Nanobody designs against a YdhG-like protein

The target was a YdhG-like domain-containing protein from unclassified Methanomassiliicoccales, possibly one domain of a longer chain. The site spanned its N-terminal tail, a loop between two strands, and a neighbouring patch bordered by a threonine-rich loop.

Target sequence: MDGKKVRMAKGPESVEEYLAALPVTVQEIVGELRAVIRSAAPDSKEIFRYRIPIFVHHGHLVGYAAYQDHYSLHLMSPELMRRFEDDLSAYGRTTATIHFSYDDPLPKDLIYRLVKARMAENEARE

Starting nanobody: QVQLVESGGGSAQPGGSLRLSCAVSGSGFDIRRAGWFRQAPGKQRELVARIDVLDGTANYADSVKGRFTISRDNGWNTVYLQSNSLKPEDSAVYYCNVNVEREGTYDYYVYWGQGTQVTVSS

Modelled complex:
Amino acid sequence: MDGKKVRMAKGPESVEEYLAALPVTVQEIVGELRAVIRSAAPDSKEIFRYRIPIFVHHGHLVGYAAYQDHYSLHLMSPELMRRFEDDLSAYGRTTATIHFSYDDPLPKDLIYRLVKARMAENEARE
Amino acid sequence: QVQLVESGGGSAQPGGSLRLSCAVSGSGFDIRRAGWFRQAPGKQRELVARIDVLDGTANYADSVKGRFTISRDNGWNTVYLQSNSLKPEDSAVYYCNVNVEREGTYDYYVYWGQGTQVTVSS
């Protein structure tokens, strides 16, 4: 039985359109995050889903998004958020998302380790 | 097409526990939100618990906070509701619900399971 449709407002339809709509300084900051993710997951594919860029490696891996007052890494794993709780203590976060201030340096080594751990979670799945 | 199949319902004593499961199948979609609703005879269907795919935030009805926990596997093939400290007023048909996105659209689609009965004796 078909699901009931709910219409949404239109916006960017690709990773390229999403990034191009961001302020240039935000594009640069998010570009650094994107580069770290790609270094950890060089064979991953980047798609546009949930109105944000999503990396795919044996399923959805991580996503990222920019907002007016912060940008985010969507880890999509509450278990890893708990396992890395000590490393994440300095950052705002939800159950599965880490918030970064535009004014702070990007913690590249931590992000690399988080993405590698997510890859292992996806690969262990049957 | 999205298919939802609930299981794990049944009878329980007050103070007991039940674990409800919702198997999600189909292709060409990505889950945005998943949840559990319930409906007792003569009452409107009410939200019990809902979880968001991206930030992992769970929301609960006040009547179940601290007793019920929504969770899922990493692949979102199954969504769970762990129902502890059950009370007679928890007796209802419990429905799994998902909101999905389909490739190539900005529209959400809402799907419901057929429901599973939970009965807590008095």
């Amino acid at each position: 039985m078909d699901g009931k449709k709910v219409r949404m407002a239109k916006g960017p339809e690709s990773v390229e359109e999403y990034l191009a709509a961001l302020p240039v300084t935000v594009q640069e900051i998010v570009g650094e995050l994107r580069a770290v993710i790609r270094s950890a997951a060089p064979d991953s594919k980047e798609i546009f889903r949930y109105r944000i860029p999503i990396f795919v490696h044996h399923g959805h891996l991580v996503g990222y998004a920019a907002y007016q007052d912060h940008y985010s890494l969507h880890l999509m794993s509450p278990e890893l958020m708990r396992r890395f709780e000590d490393d994440l203590s300095a950052y705002g976060r939800t159950t599965a998302t880490i918030h970064f201030s535009y004014d702070d340096p990007l913690p590249k080594d931590l992000i690399y380790r988080l993405v590698k751990a997510r890859m292992a979670e996806n690969e262990a799945r049957e | 097409q999205v298919q939802l199949v609930e299981s794990g319902g049944g009878s329980a004593q007050p103070g007991g526990s039940l674990r409800l499961s919702c198997a999600v199948s189909g292709s060409g979609f990505d889950i945005r939100r998943a949840g559990w609703f319930r409906q007792a005879p003569g009452k409107q269907r009410e939200l019990v618990a809902r979880i968001d795919v991206l930030d992992g935030t769970a929301n609960y009805a006040d009547s179940v906070k601290g007793r019920f926990t929504i969770s899922r596997d990493n692949g979102w093939n199954t969504v769970y509701l762990q129902s502890n400290s059950l009370k007679p007023e928890d007796s209802a048909v419990y429905y799994c619900n998902v909101n999905v996105e389909r490739e190539g659209t900005y529209d959400y689609y809402v799907y419901w399971g057929q429901g599973t009965q939970v009965t807590v004796s008095s």

All structures and binding effects here came from computation, and none was measured experimentally. Residues are numbered sequentially along each chain, without an antibody numbering scheme. Substitutions were always in the nanobody, and each design was compared with the baseline, the best design up to that point.

The first design changed Tyr108 to Phe in CDR3. The tyrosine had paired backbones with target Val6 and rested against Met8. Predicted affinity decreased, and no reliable pose emerged. Only a hydroxyl was removed, and the original contacts did not explain why that mattered.

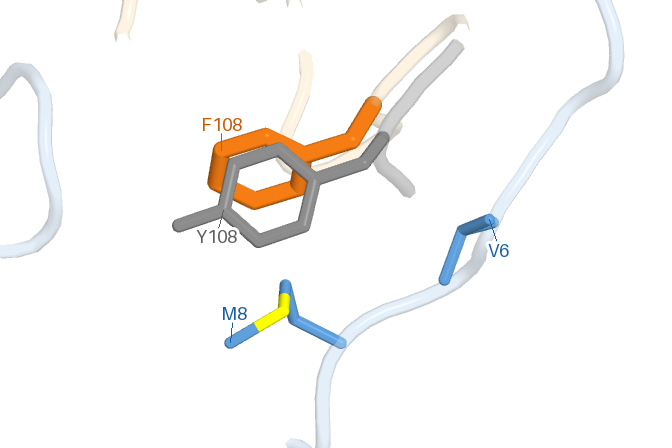
Tyr108 to Phe near target Val6 and Met8, with the old side chain gray, the new one orange and target residues blue. Only one of the repeated predictions is pictured each time, with dashes for its possible hydrogen bonds; only those that persist from model to model count as bonds in the text.

In CDR2, Gly56 to Tyr replaced a residue that had only grazed target Thr95 and Ala96. Predicted affinity was essentially unchanged, and the baseline stood. The ring lay against both residues and reached Met76 and Pro78, suggesting there was room here but little reward for aromatic bulk.

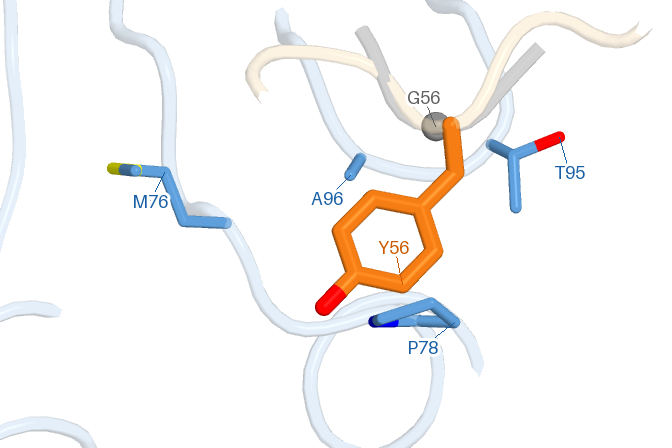
Gly56 to Tyr beside target Met76, Pro78, Thr95 and Ala96.

Leu54 to Glu altered the CDR2 residue nestled among target Tyr50, Ile52 and Met76. This design was predicted to bind far more weakly and could not be placed with confidence. Burying a carboxylate among those largely nonpolar side chains was probably costly.

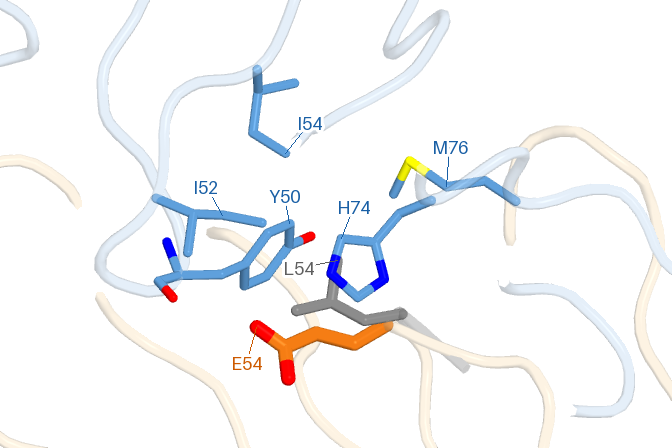
Leu54 to Glu, overlaid on the baseline pose, with target Tyr50, Ile52, Ile54, His74 and Met76.

The next design combined Asp30 to Glu in CDR1 with Leu54 to Phe. Asp30 had formed a salt bridge with target Arg49 and touched Tyr50 and His60, while Leu54 occupied the nonpolar patch. The pair made a poorer predicted binder with an uncertain pose. A rigid ring may have fitted the patch badly, but either substitution could have been responsible.

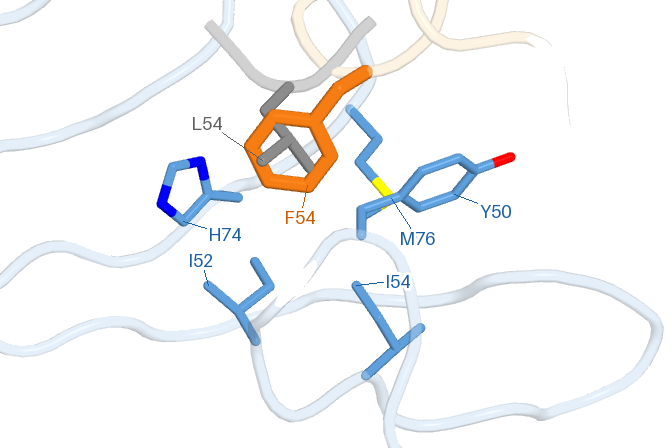
Leu54 to Phe among target Tyr50, Ile52, Ile54, His74 and Met76.

Glu101 to Leu changed a CDR3 residue that lay against target Tyr50 and hydrogen bonded to its backbone. The design was predicted to bind worse, and its placement was unresolved. Leucine's side chain cannot hydrogen bond, so it may have left a polar part of that loop unsatisfied.

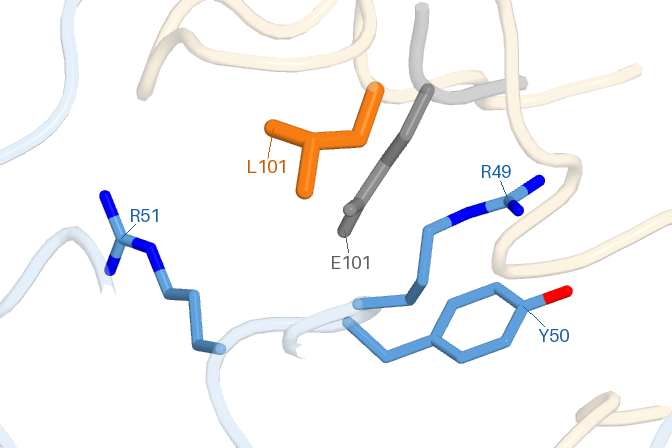
Glu101 to Leu near target Arg49, Tyr50 and Arg51.

Leu54 to Met, in the nonpolar patch, was paired with Asp107 to Tyr, at a CDR3 residue salt-bridged to target Lys5. Predicted affinity stayed about level, and neither substitution was kept. Methionine retained leucine's partners and added target Ile54 and His74, as might suit a flexible hydrophobic chain. Tyr107 lay along target Lys5 and Arg7 without the salt bridge, and nanobody Glu101 traded its hydrogen bond for a salt bridge to target Arg51. Gains and losses may have cancelled.

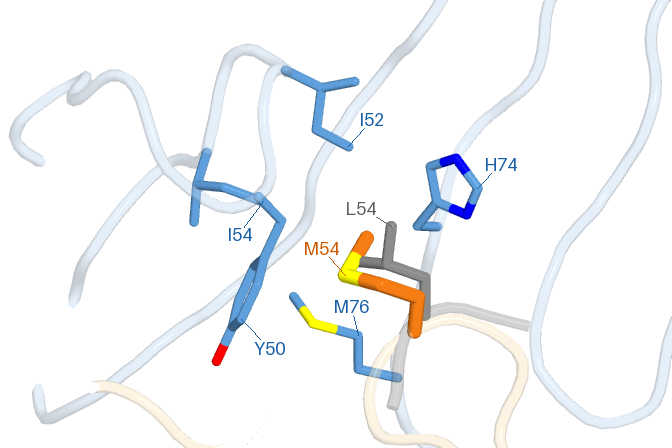
Leu54 to Met among target Tyr50, Ile52, Ile54, His74 and Met76.

Arg32 to Tyr replaced a CDR1 side chain that leaned on target Tyr50. Predicted affinity increased, and this design became the baseline. Tyr32 kept the same partner, probably offering a better-matched aromatic surface. CDR3 contacts also shifted: Tyr108 reached target Arg51, Tyr109 reached Gly3 and Lys4, and Tyr106 left Pro12.

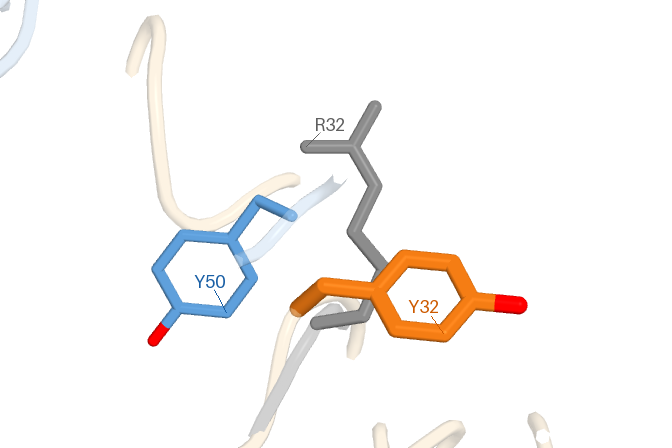
Arg32 to Tyr beside target Tyr50.

Asp30 to Asn was then tried with Tyr108 to Val. The aspartate had held its salt bridge to target Arg49, and the tyrosine had contacted target Val6, Met8 and Arg51. The result was a much poorer predicted binder with no dependable pose. Asparagine gave up the charge without adding surface, and valine shortened the reach along the tail, but their effects could not be separated.

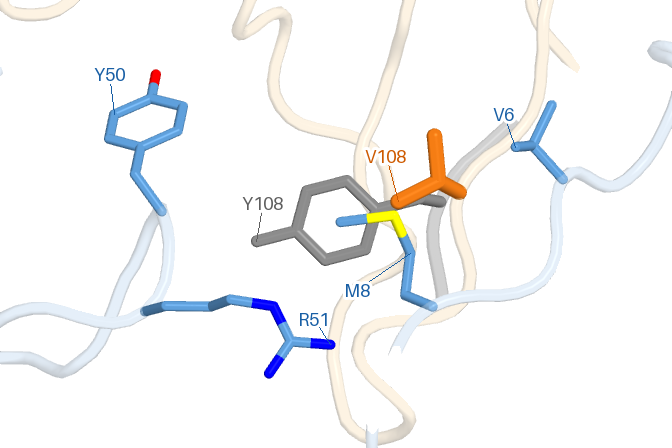
Tyr108 to Val near target Val6, Met8, Tyr50 and Arg51.

Tyr109 to Phe modified the CDR3 ring lying along target Gly3, Lys4 and Lys5. The design was predicted to bind about as well as the baseline, which was retained. Phenylalanine touched the same residues, so the hydroxyl seemed dispensable here.

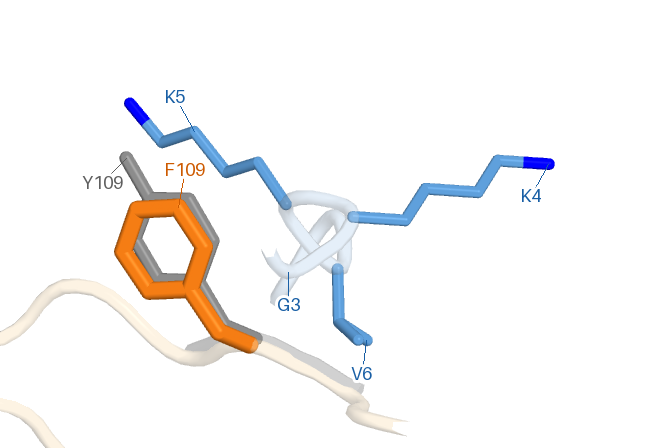
Tyr109 to Phe beside target Gly3, Lys4, Lys5 and Val6.

Tyr32 to Leu revisited the contact with target Tyr50. Predicted affinity decreased sharply, and the model settled on no clear pose. Hydrophobicity alone appeared insufficient. Tyrosine and arginine both have long reach and a flat group that can lie against a ring, which leucine lacks.

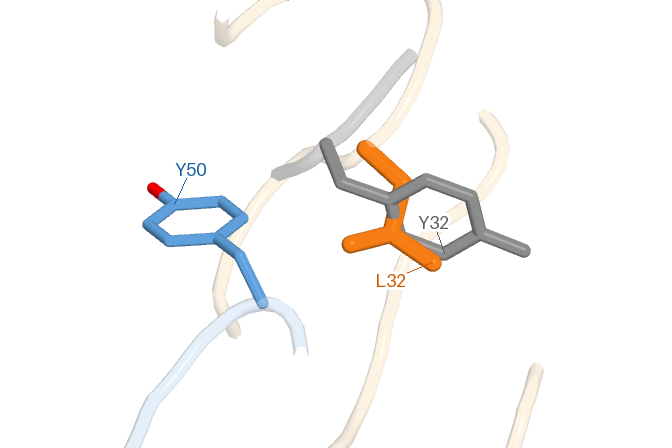
Tyr32 to Leu beside target Tyr50.

Another design joined Gly56 to Glu with Tyr108 to Arg. The glycine had skimmed target Thr95 and Ala96, and the tyrosine had met Val6, Met8 and Arg51. This combination was predicted to bind more tightly, and both substitutions were carried forward. Glu56 rested on target Pro78, Thr95 and Ala96 and gained a backbone hydrogen bond with Thr95, while neighbouring Asp55 gained a hydrogen bond to target Thr97. Arg108 kept the backbone pairing with Val6 and lay against Val6 and Met8, despite the like charge of target Arg51 nearby. Firmer CDR2 anchoring may have helped, though neither substitution was tested alone.

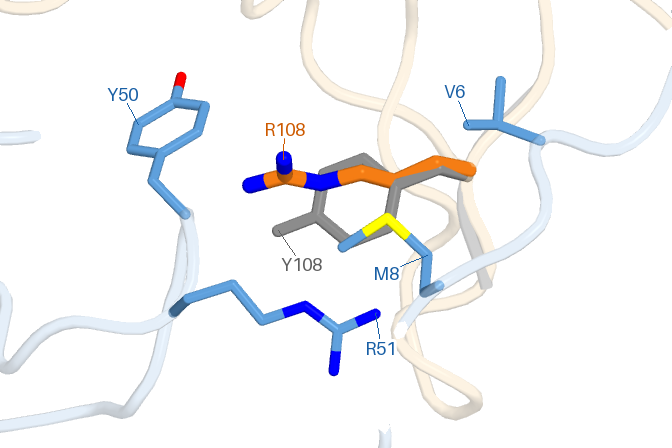
Tyr108 to Arg near target Val6, Met8, Tyr50 and Arg51.

Asp55 to Ile changed the CDR2 residue that made backbone hydrogen bonds with target Thr94, Thr95 and Ala96 and also bonded to Thr97. The design was predicted to bind far worse and lacked a trustworthy pose. A branched, nonpolar side chain could not replace the carboxylate's hydrogen bonding and may have crowded the backbone contacts.

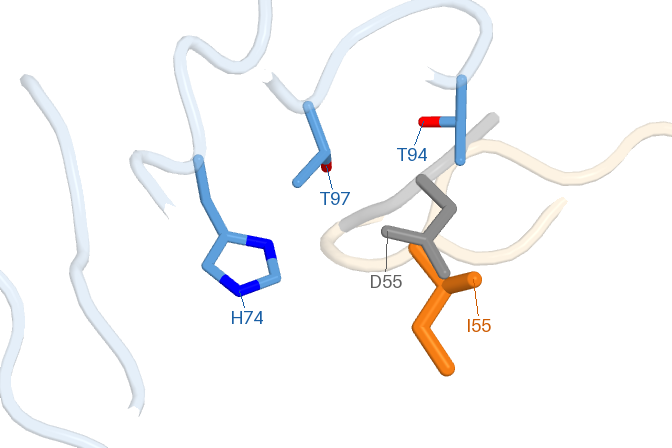
Asp55 to Ile near target His74, Thr94 and Thr97.

Asp55 to Pro altered the same link to target residues Thr94 through Thr97. Predicted affinity decreased steeply, again leaving the pose in doubt. Proline has neither a carboxylate nor a backbone NH and restricts the chain's shape, so it probably disrupted the network.

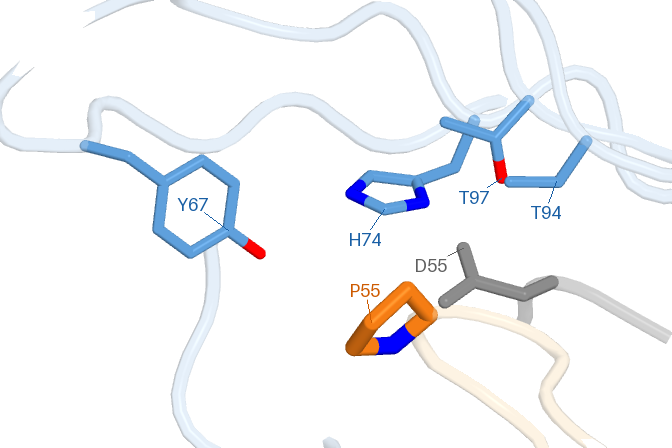
Asp55 to Pro near target Tyr67, His74, Thr94 and Thr97.

Asp30 to Tyr replaced the CDR1 residue that touched target Arg49, Tyr50 and His60 and formed a salt bridge with the arginine. This was a better predicted binder and became the baseline. Tyr30 contacted all three and hydrogen bonded to Arg49, so its broad ring and hydroxyl apparently outweighed the lost charge. In CDR3, Glu101 and Arg102 lost bonds to target Arg49, while Tyr106 gained contact with target Glu13 and Phe48.

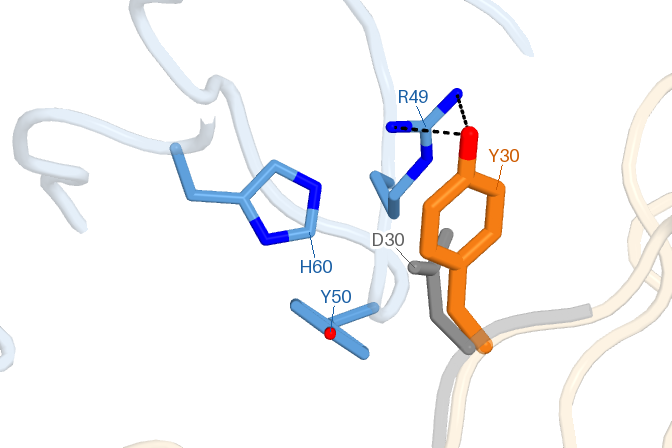
Asp30 to Tyr beside target Arg49, Tyr50 and His60.

Leu54 to Asn was combined with Glu101 to Phe. The leucine had sat among target Tyr50, Ile52, His74 and Met76, with a backbone hydrogen bond to Thr97, and the glutamate had bonded to the Tyr50 backbone. The design was predicted to bind much more weakly, with no convincing pose. Both substitutions plausibly hurt, one putting a polar group in a nonpolar patch and the other removing a hydrogen bond, but their shares were unknown.

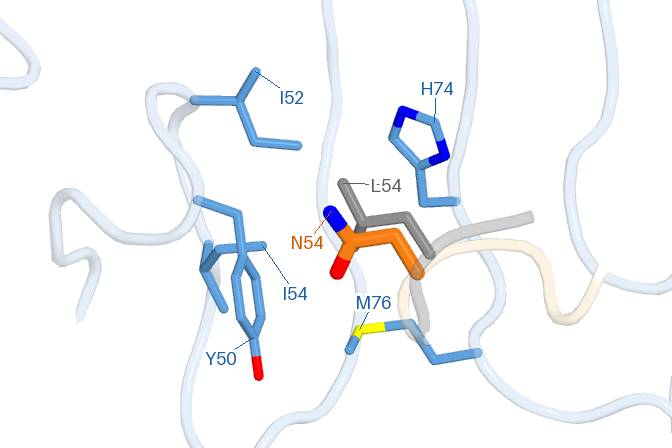
Leu54 to Asn, overlaid on the baseline pose, with target Tyr50, Ile52, Ile54, His74 and Met76.

The best design overall carried Asp30 to Tyr, Arg32 to Tyr, Gly56 to Glu and Tyr108 to Arg. It was predicted to bind far better than the starting nanobody, with a confidently modelled interface.

Final nanobody: QVQLVESGGGSAQPGGSLRLSCAVSGSGFYIYRAGWFRQAPGKQRELVARIDVLDETANYADSVKGRFTISRDNGWNTVYLQSNSLKPEDSAVYYCNVNVEREGTYDRYVYWGQGTQVTVSS

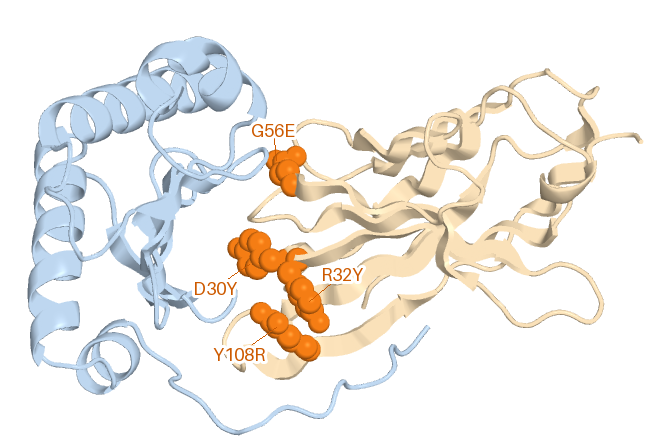
The final complex, with the target pale blue, the nanobody pale orange and side chains differing from the start as orange spheres.

Overall, the predictions favored surrounding target Tyr50, with tyrosines at nanobody positions 30 and 32 and a hydrogen-bonding glutamate at 101. Position 54 suited a nonaromatic hydrophobic residue, leucine or possibly methionine, and position 55 suited aspartate against the threonine-rich loop. Along the target's tail, nanobody residues 108 and 110 supplied backbone pairing, and either Tyr or Phe served at 109. Glu56 and Arg108 were supported only as a pair. The predictions argued against an acid at 54, leucine at 32 or 101, isoleucine or proline at 55, and phenylalanine at 108.